Tuning a nanobody against a DUF1330 domain-containing protein

The target is a DUF1330 domain-containing protein from Alphaproteobacteria.

Target sequence: MFHMLTCFDLKPGTEIGAFRSSYSDFVKYMQSINLVEGTGPIGERQSDTAMDTDGERDHSFFVIMSFKDRAQVDEAVALLYAHDGPSEVAHKAVYWKVENPVFICWQDLD

Starting binder, a nanobody, with residues numbered in order along the chain as shown: EVQLVESGGGLVQAGGSLRLSCVASGITISNDWIAWYRQPPGNERDWVATIFIDKSLSADSVKGRFTVSRDNAKNTLYLQMNSLEPEDTATYYCWDYDNDIWGQGTLVTVSS

The two are predicted to dock like this:
């Protein structure tokens, strides 16, 4: 599988519950058109643990989106870059709630 | 004031090249999701290319011929158009998705 970690903050005045709702709607839509396989839970950073060693990023929230393979993620990105149809509406509802996102992508080793 | 201003359009012969610019003022576009669109005479607006940070994608109809790029020091988006064809005749617009702002457009006419 192919995975994308999103590290993010919320824009001022945005509640995590509102983000969670928009994110769920976006993932469900993209699953319905076979462009996302699934998502992990939205997580909150725990910077006060001994194993949280990254001093460069200070994002509060994290989520992993997963895709069947590289081809599926490339197709999903192409759709979003074209700003077309219901995927754009659902993506905007998520994208306009976040601040300073960082994306880290990897594919499972086999 | 916040605006996007396209320039670099004009008359060019088929097979020629042209570089369009989209200059942003009143905002910084360095990390924004920005796209080029075009509207052929008498037709609807079509997506051409998008850039996000340092990643870009182009429509199949222009792939390999058009390249989008960004100069953050100049707060400017570019569209390099090569191997131009009469079908590329259109008004070209830039659009900042983050701020929902369109430019006024610049006309490109490709003659046979």
């Amino acid at each position: 599988m192919f995975h994308m970690l999103t590290c993010f903050d919320l824009k001022p005045g945005t509640e995590i519950g509102a983000f969670r709702s928009s994110y769920s709607d976006f993932v469900k839509y993209m699953q319905s058109i076979n462009l996302v396989e699934g998502t992990g839970p939205i997580g909150e950073r725990q910077s006060d643990t001994a194993m949280d060693t990254d001093g460069e990023r200070d994002h509060s929230f994290f989520v992993i989106m997963s895709f069947k393979d590289r081809a599926q993620v490339d197709e999903a990105v192409a759709l979003l870059y074209a700003h077309d149809g219901p995927s754009e509406v659902a993506h905007k509802a998520v994208y306009w709630k976040v601040e300073n996102p960082v994306f880290i992508c990897w594919q499972d080793l086999d | 004031e916040v605006q996007l201003v396209e320039s670099g359009g004009g008359l060019v012969q088929a097979g020629g090249s042209l570089r369009l610019s989209c200059v942003a003022s009143g905002i910084t576009i360095s990390n924004d999701w920005i796209a080029w669109y075009r509207q052929p005479p008498g037709n609807e607006r079509d997506w051409v290319a998008t850039i996000f940070i340092d990643k870009s994608l182009s429509a199949d109809s222009v792939k390999g011929r058009f390249t989008v790029s960004r100069d953050n020091a100049k707060n400017t988006l570019y569209l390099q158009m090569n191997s131009l064809e009469p079908e590329d005749t259109a008004t070209y617009y830039c659009w900042d998705y983050d701020n929902d702002i369109w430019g006024q457009g610049t006309l490109v006419t490709v003659s046979s």

Every structure and every binding outcome described here was computed, and none was measured in a laboratory.

A change was made to the starting binder, the first reference: F52S + D98N. The predicted outcome for binding was a decline. Position 52 lies in CDR2 and position 98 in CDR3. Neither the starting binder nor this variant had a modelled pose reliable enough to show what these residues touched. F52S replaced a large aromatic side chain with a small polar one, and D98N removed a negative charge. Losing the aromatic surface may have hurt, but the contacts cannot confirm it. The starting binder remained the best design so far.

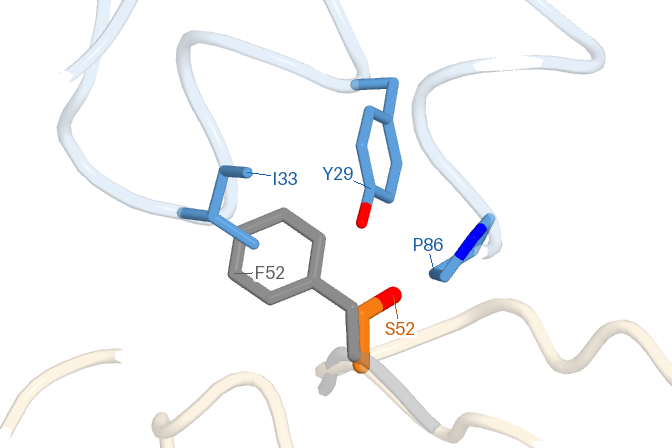
F52S, with the old side chain in gray, the new one in orange and target residues Y29, I33 and P86 in blue, the old binder being laid onto the new pose. In every panel, a dashed line is a polar contact in that particular model; the text counts only contacts that most of the models share.

Consider F52V + Y97W, which was predicted to worsen binding. V52 kept a hydrophobic side chain in CDR2 but gave up the aromatic ring, while W97 put an even larger aromatic group in CDR3 where a tyrosine had been. Again there was no trustworthy pose before or after, so the contacts do not explain the result. The smaller, non-aromatic side chain at 52 is one possible cause, but the two substitutions were not separated. The starting binder still stood as the best design so far.

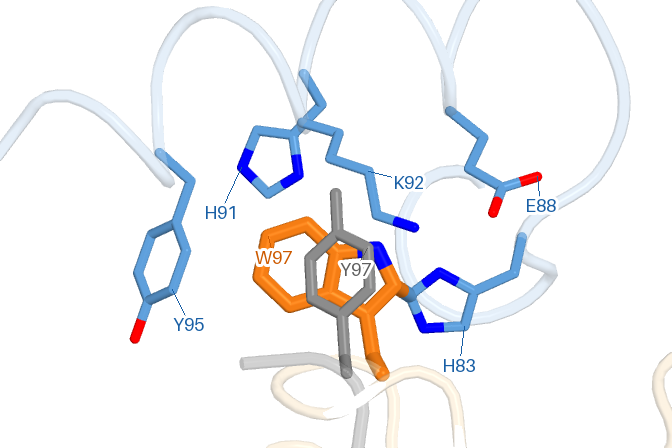
Y97W, drawn with target residues H83, E88, H91, K92 and Y95.

The next substitution set was T50S + Y97S + D98M; standing against the best design so far, it was predicted to outperform it by a wide margin. This variant had a readable pose. In CDR2, the side chain of S50 formed an H-bond to the backbone of the target's Y81 and also rested against that residue. In CDR3, S97 made an H-bond to the target's Y95 and touched it, while its own backbone made an H-bond to W96. M98 lay against Y95 and W96. An uncharged, hydrophobic methionine probably suits those aromatic neighbors better than a charged aspartate, though the gain belongs to the set as a whole. S50, S97 and M98 were carried forward in the new best design so far.

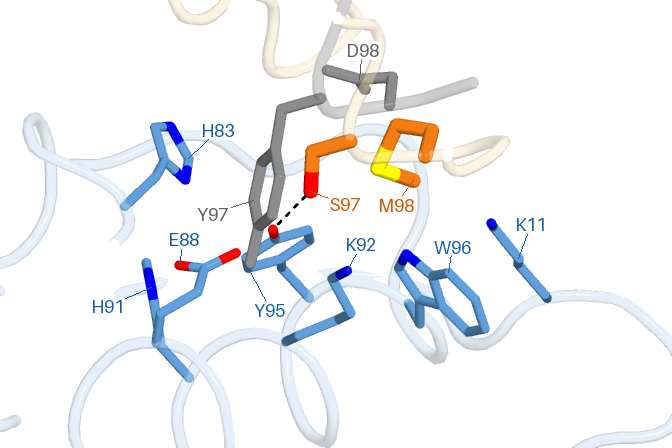
Y97S + D98M, drawn with target residues K11, H83, E88, H91, K92, Y95 and W96.

The binder with F52Y + L57V was then predicted to bind the target more avidly than the best design so far. Both positions are in CDR2. F52 had touched the target's F103; Y52 touched both F103 and Y81. L57 had reached V77, A78 and Y81, whereas the shorter V57 kept only Y81. Nearby, the binder's I53 gained contact with F103, but the framework residue Y37 lost side-chain H-bonds to the backbone of A82 and H83. Tyrosine kept the aromatic ring and added a polar hydroxyl, which may have helped it serve both target residues. Since contacts were both gained and lost, they do not settle which substitution mattered. Y52 and V57 were carried forward.

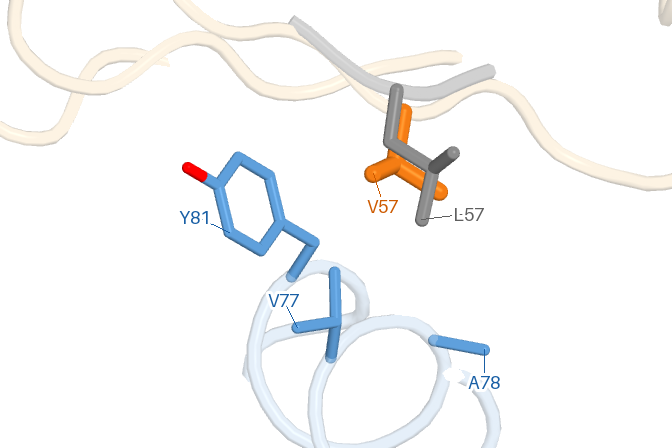
L57V, drawn with target residues V77, A78 and Y81.

I53R + V57L yielded a binder that, compared with the best design so far, was predicted to grip the target far less firmly. I53 had rested against the target's F103. R53 made only fleeting contact with N100, P101 and V102, while L57 still touched Y81, as V57 had. Other parts of the interface also loosened: W33 lost Y95, Y52 lost Y81, and S97 lost its H-bond to Y95. Y37 regained an H-bond to the backbone of A82. The likeliest reason is that a long, charged side chain replaced a hydrophobic one beside an aromatic residue, although V57L was present too. I53 and V57 stayed in the best design so far.

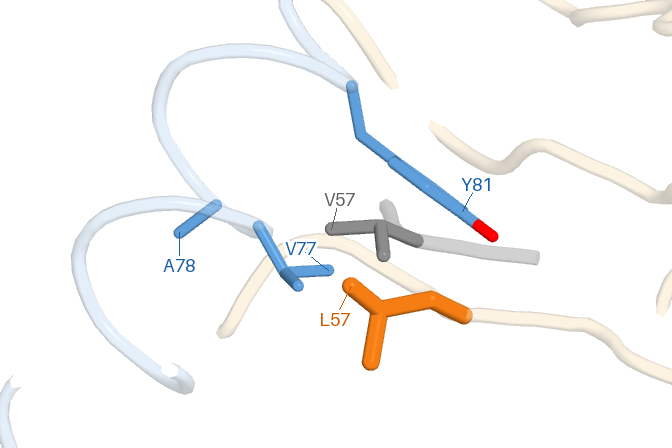
V57L, drawn with target residues V77, A78 and Y81.

W33H + I51V in the binder was expected to lower affinity for the target greatly. W33, in CDR1, had spread across the target's Y81, H83, H91 and Y95. I51, in CDR2, had no steady contact with the target. With both substitutions in place, the modelling no longer gave a dependable pose. Histidine is smaller and more polar than tryptophan, so it probably could not replace the broad aromatic surface. I51V was a milder change at a position without steady contact, but it was not tested alone. The best design so far was unchanged.

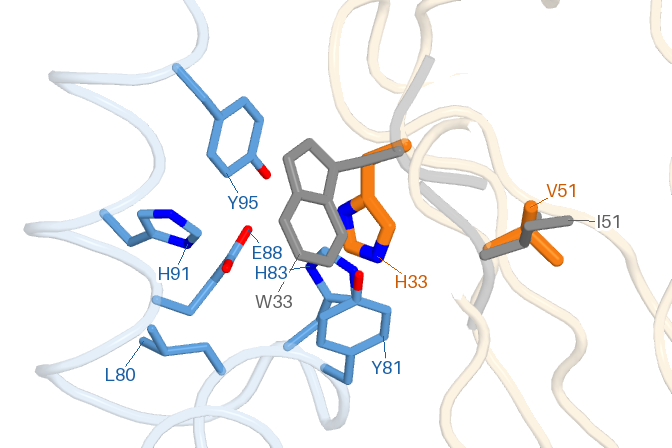
W33H + I51V, laid onto the earlier design's pose, with target residues L80, Y81, H83, E88, H91 and Y95.

Another change was made to the binder: K55L + S97W. The predicted outcome for binding was a steep decline. K55, in CDR2, had only grazed the target's Y81. S97 had contributed more, with an H-bond to Y95, contact with that residue, and a backbone H-bond to W96. The variant had no reliable pose, so none of these contacts could be traced afterwards. Tryptophan is far larger than serine, and its bulk may not fit where S97 sat. K55L also removed a positive charge, and its share is unknown. Both substitutions were dropped.

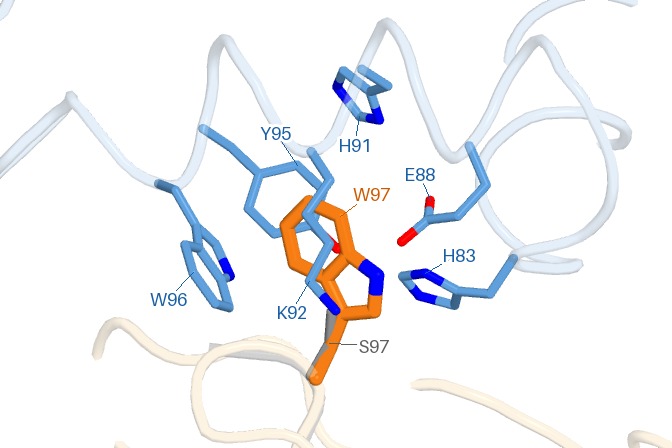
S97W, laid onto the earlier design's pose, with target residues H83, E88, H91, K92, Y95 and W96.

Consider Y52F + S97Y + M98D, which was predicted to worsen binding severely. F52 kept contact with the target's Y81 and F103. Y97 reached H83, E88, H91, K92 and Y95; its side chain formed H-bonds to E88, H91 and the backbone of K92, and its own backbone kept the H-bond to W96. D98 still touched Y95 and added an H-bond to it. W33 gained L80 and D100 gained W96, while I53 lost F103. On contacts alone this looked like a richer interface, so they do not explain the predicted fall. The best design so far kept Y52, S97 and M98.

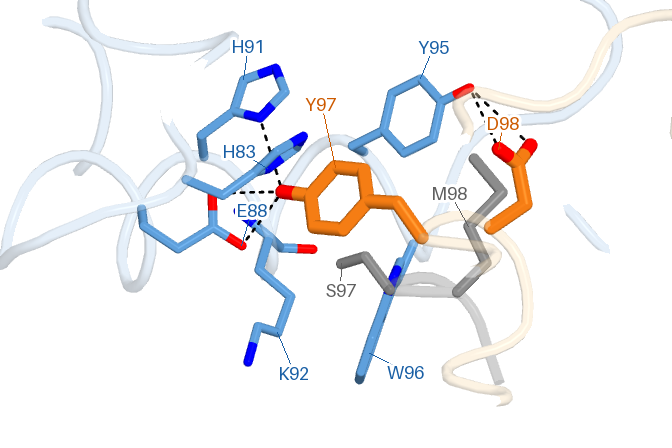
S97Y + M98D, drawn with target residues H83, E88, H91, K92, Y95 and W96.

The substitution set S56T + S97Y + M98D was tried next; standing against the best design so far, it was predicted to fall far behind. S56, in CDR2, had just brushed the target's Y81, and T56 had no steady contact. Y97 touched H83, E88, K92 and Y95, formed side-chain H-bonds to E88 and H91, and kept its backbone H-bond to W96. D98 again made an H-bond to Y95 and touched it. W33 gained L80, Y52 gained Y95, and Y37 gained an H-bond to the backbone of A82, while I53 again lost F103. The added contacts did not bring a better prediction, and the reason remains unclear. Y52 was intact here, so a large decline did not require Y52F. Nothing was carried forward.

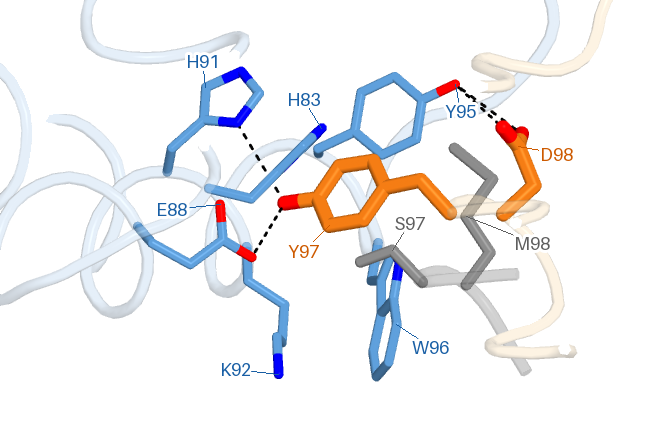
S97Y + M98D in the variant that also carried S56T, drawn with target residues H83, E88, H91, K92, Y95 and W96.

The binder with S50N + I53V was predicted to bind the target much less avidly than the best design so far. S50 had made its side-chain H-bond to the backbone of the target's Y81, and I53 had rested against F103. Neither contact could be followed, because the variant lacked a dependable pose. Asparagine is polar, like serine, but larger, so size may matter at position 50 as well as polarity. Valine is also slightly smaller than isoleucine, and the two effects cannot be separated. S50 and I53 were retained.

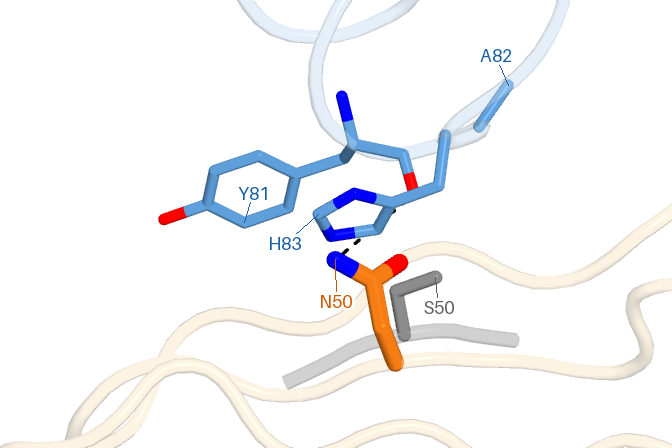
S50N, drawn with target residues Y81, A82 and H83.

N31T + S97L yielded a binder that, compared with the best design so far, was predicted to grip the target far less firmly. Position 31, in CDR1, had no steady target contact before or after. L97 touched H83 and Y95 and kept the backbone H-bond to W96, but the side-chain H-bond to Y95 was gone. W33 gained F103 and lost H83 and H91, and Y52 lost Y81. S50 gained an H-bond to H83, and Y37 gained one to that residue's backbone. Leucine's side chain cannot form H-bonds, which may be part of the problem. S97 and N31 both stayed.

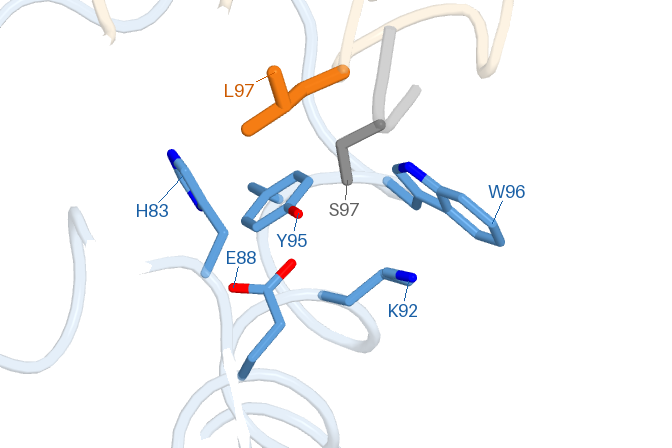
S97L, drawn with target residues H83, E88, K92, Y95 and W96.

S50T + S97Y in the binder was expected to lower affinity for the target greatly. Threonine keeps serine's hydroxyl and adds a methyl group, while tyrosine adds a large aromatic ring. The established contacts of S50 with Y81, and of S97 with Y95 and W96, could not be traced because the pose became unreliable. Added bulk at either position, or at both, is a plausible cause. The best design so far kept both serines.

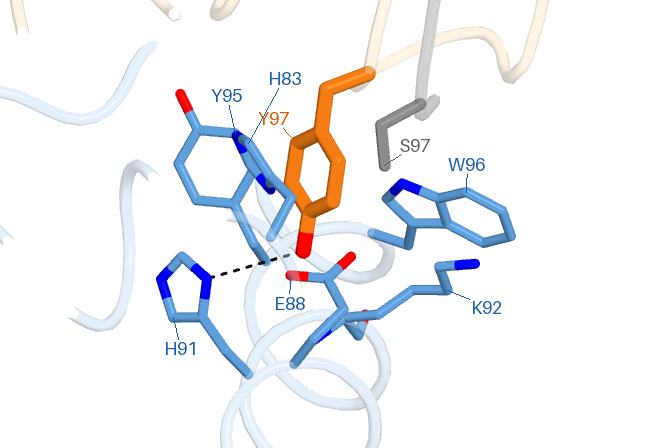
S97Y, drawn with target residues H83, E88, H91, K92, Y95 and W96.

A further change was made to the binder: Y52I + S56G + S97K. The predicted outcome for binding was a sharp decline. Y52 had touched the target's Y81 and F103, S56 had only skimmed Y81, and S97 had bonded to Y95 and W96. No dependable pose remained. Isoleucine is hydrophobic but lacks an aromatic ring, and lysine is long and positively charged, so either could have disturbed its site. The combination does not show which did. None of the three was carried forward.

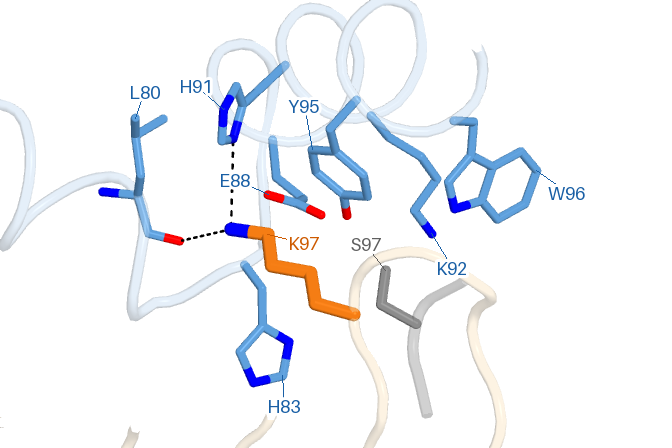
S97K, drawn with target residues L80, H83, E88, H91, K92, Y95 and W96.

Consider S50K + Y52T, which was predicted to worsen binding severely. Both substitutions fell in CDR2. S50 had held the backbone of the target's Y81 through an H-bond, and Y52 had touched Y81 and F103. The variant had no trustworthy pose. K50 brought length and positive charge in place of a small polar group, while T52 gave up the aromatic ring. Either loss of fit could be responsible. S50 and Y52 remained in the best design so far.

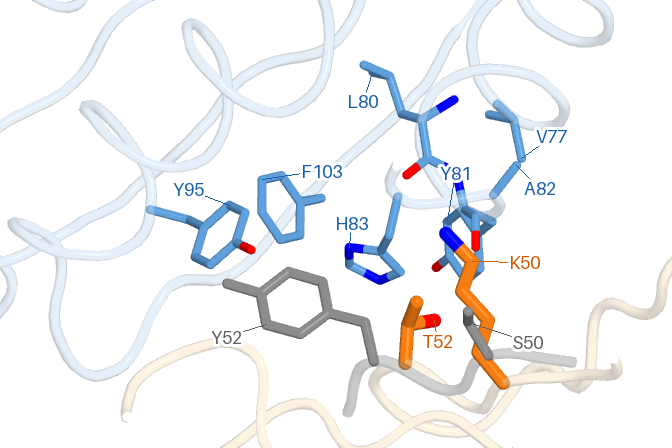
S50K + Y52T, laid onto the earlier design's pose, with target residues V77, L80, Y81, A82, H83, Y95 and F103.

The following substitution set was I34M + S56T; standing against the best design so far, it was predicted to outperform it. Position 34, in CDR1, had no steady target contact as isoleucine or as methionine. Position 56 made only marginal contact with the target's Y81 both before and after. The contacts therefore do not explain the gain, and the pair must share the credit. M34 and T56 were carried forward.

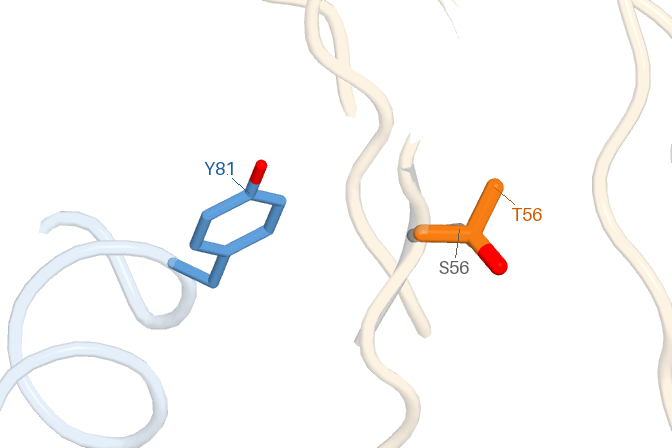
S56T, drawn with target residue Y81.

The binder with I53V + S97E was predicted to bind the target much less avidly than the best design so far. I53 had rested against F103, and S97 had made its H-bonds to Y95 and W96. The variant's pose was too uncertain to show what replaced them. Glutamate is larger than serine and negatively charged, which may not suit this site, but I53V could also have contributed. I53 and S97 were kept.

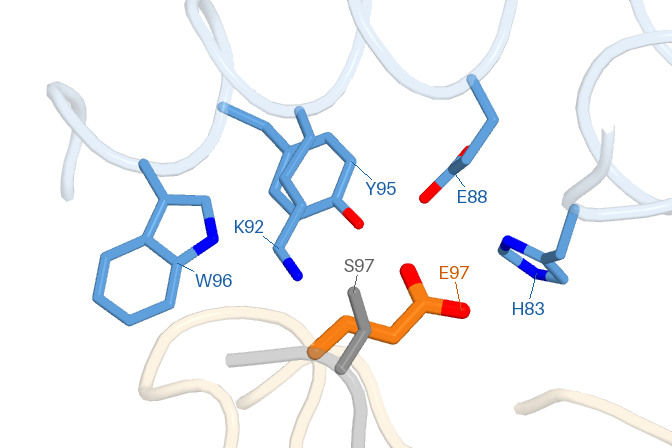
S97E, drawn with target residues H83, E88, K92, Y95 and W96.

The overall best was therefore the variant that introduced I34M + S56T. Relative to the starting binder it carries I34M, T50S, F52Y, S56T, L57V, Y97S and D98M, and it was predicted to bind far better.

Best design: EVQLVESGGGLVQAGGSLRLSCVASGITISNDWMAWYRQPPGNERDWVASIYIDKTVSADSVKGRFTVSRDNAKNTLYLQMNSLEPEDTATYYCWDSMNDIWGQGTLVTVSS

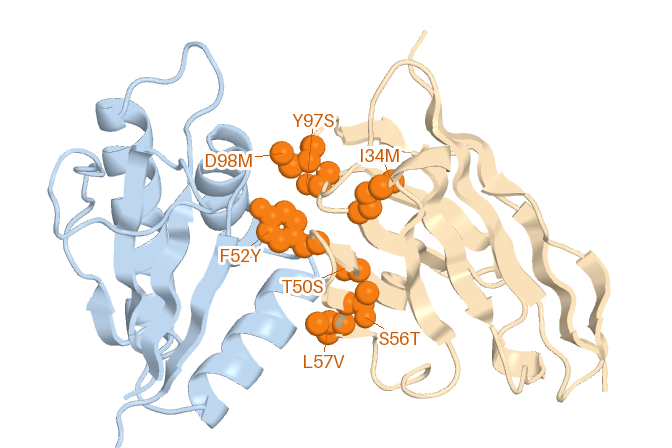
The whole final complex, with the target in pale blue, the binder in pale orange and the side chains that differ from the start as orange spheres.

The predictions favor a binder that meets the target's Y81, Y95 and F103 with well-matched side chains. Position 97 wants a small polar residue: serine bonded to Y95, and every larger replacement tried in its place was predicted to be much worse, always alongside another substitution. Position 50 likewise favors serine, which reaches the backbone of Y81; asparagine, threonine and lysine all came with large predicted declines, again in combinations.

Position 52 favors an aromatic residue, with tyrosine the best supported, though its advantage over phenylalanine was never isolated. Position 53 favors isoleucine against F103; arginine and even valine accompanied losses. At 33, a broad aromatic tryptophan looks valuable, and at 98, methionine seems to suit Y95 better than aspartate. Valine at 57 came with a gain, but its own share is unknown, as are those of M34 and T56. W47, which bonds to the backbone of Y81, and W95, which touches H83, also belong to the predicted interface, but neither was varied.

What to avoid, on these predictions, is bulk or charge at 97, enlargement at 50, and loss of the aromatic ring at 52. Extra contacts are no guarantee either: tyrosine at 97 gained several, yet its variants were still predicted to bind far less well.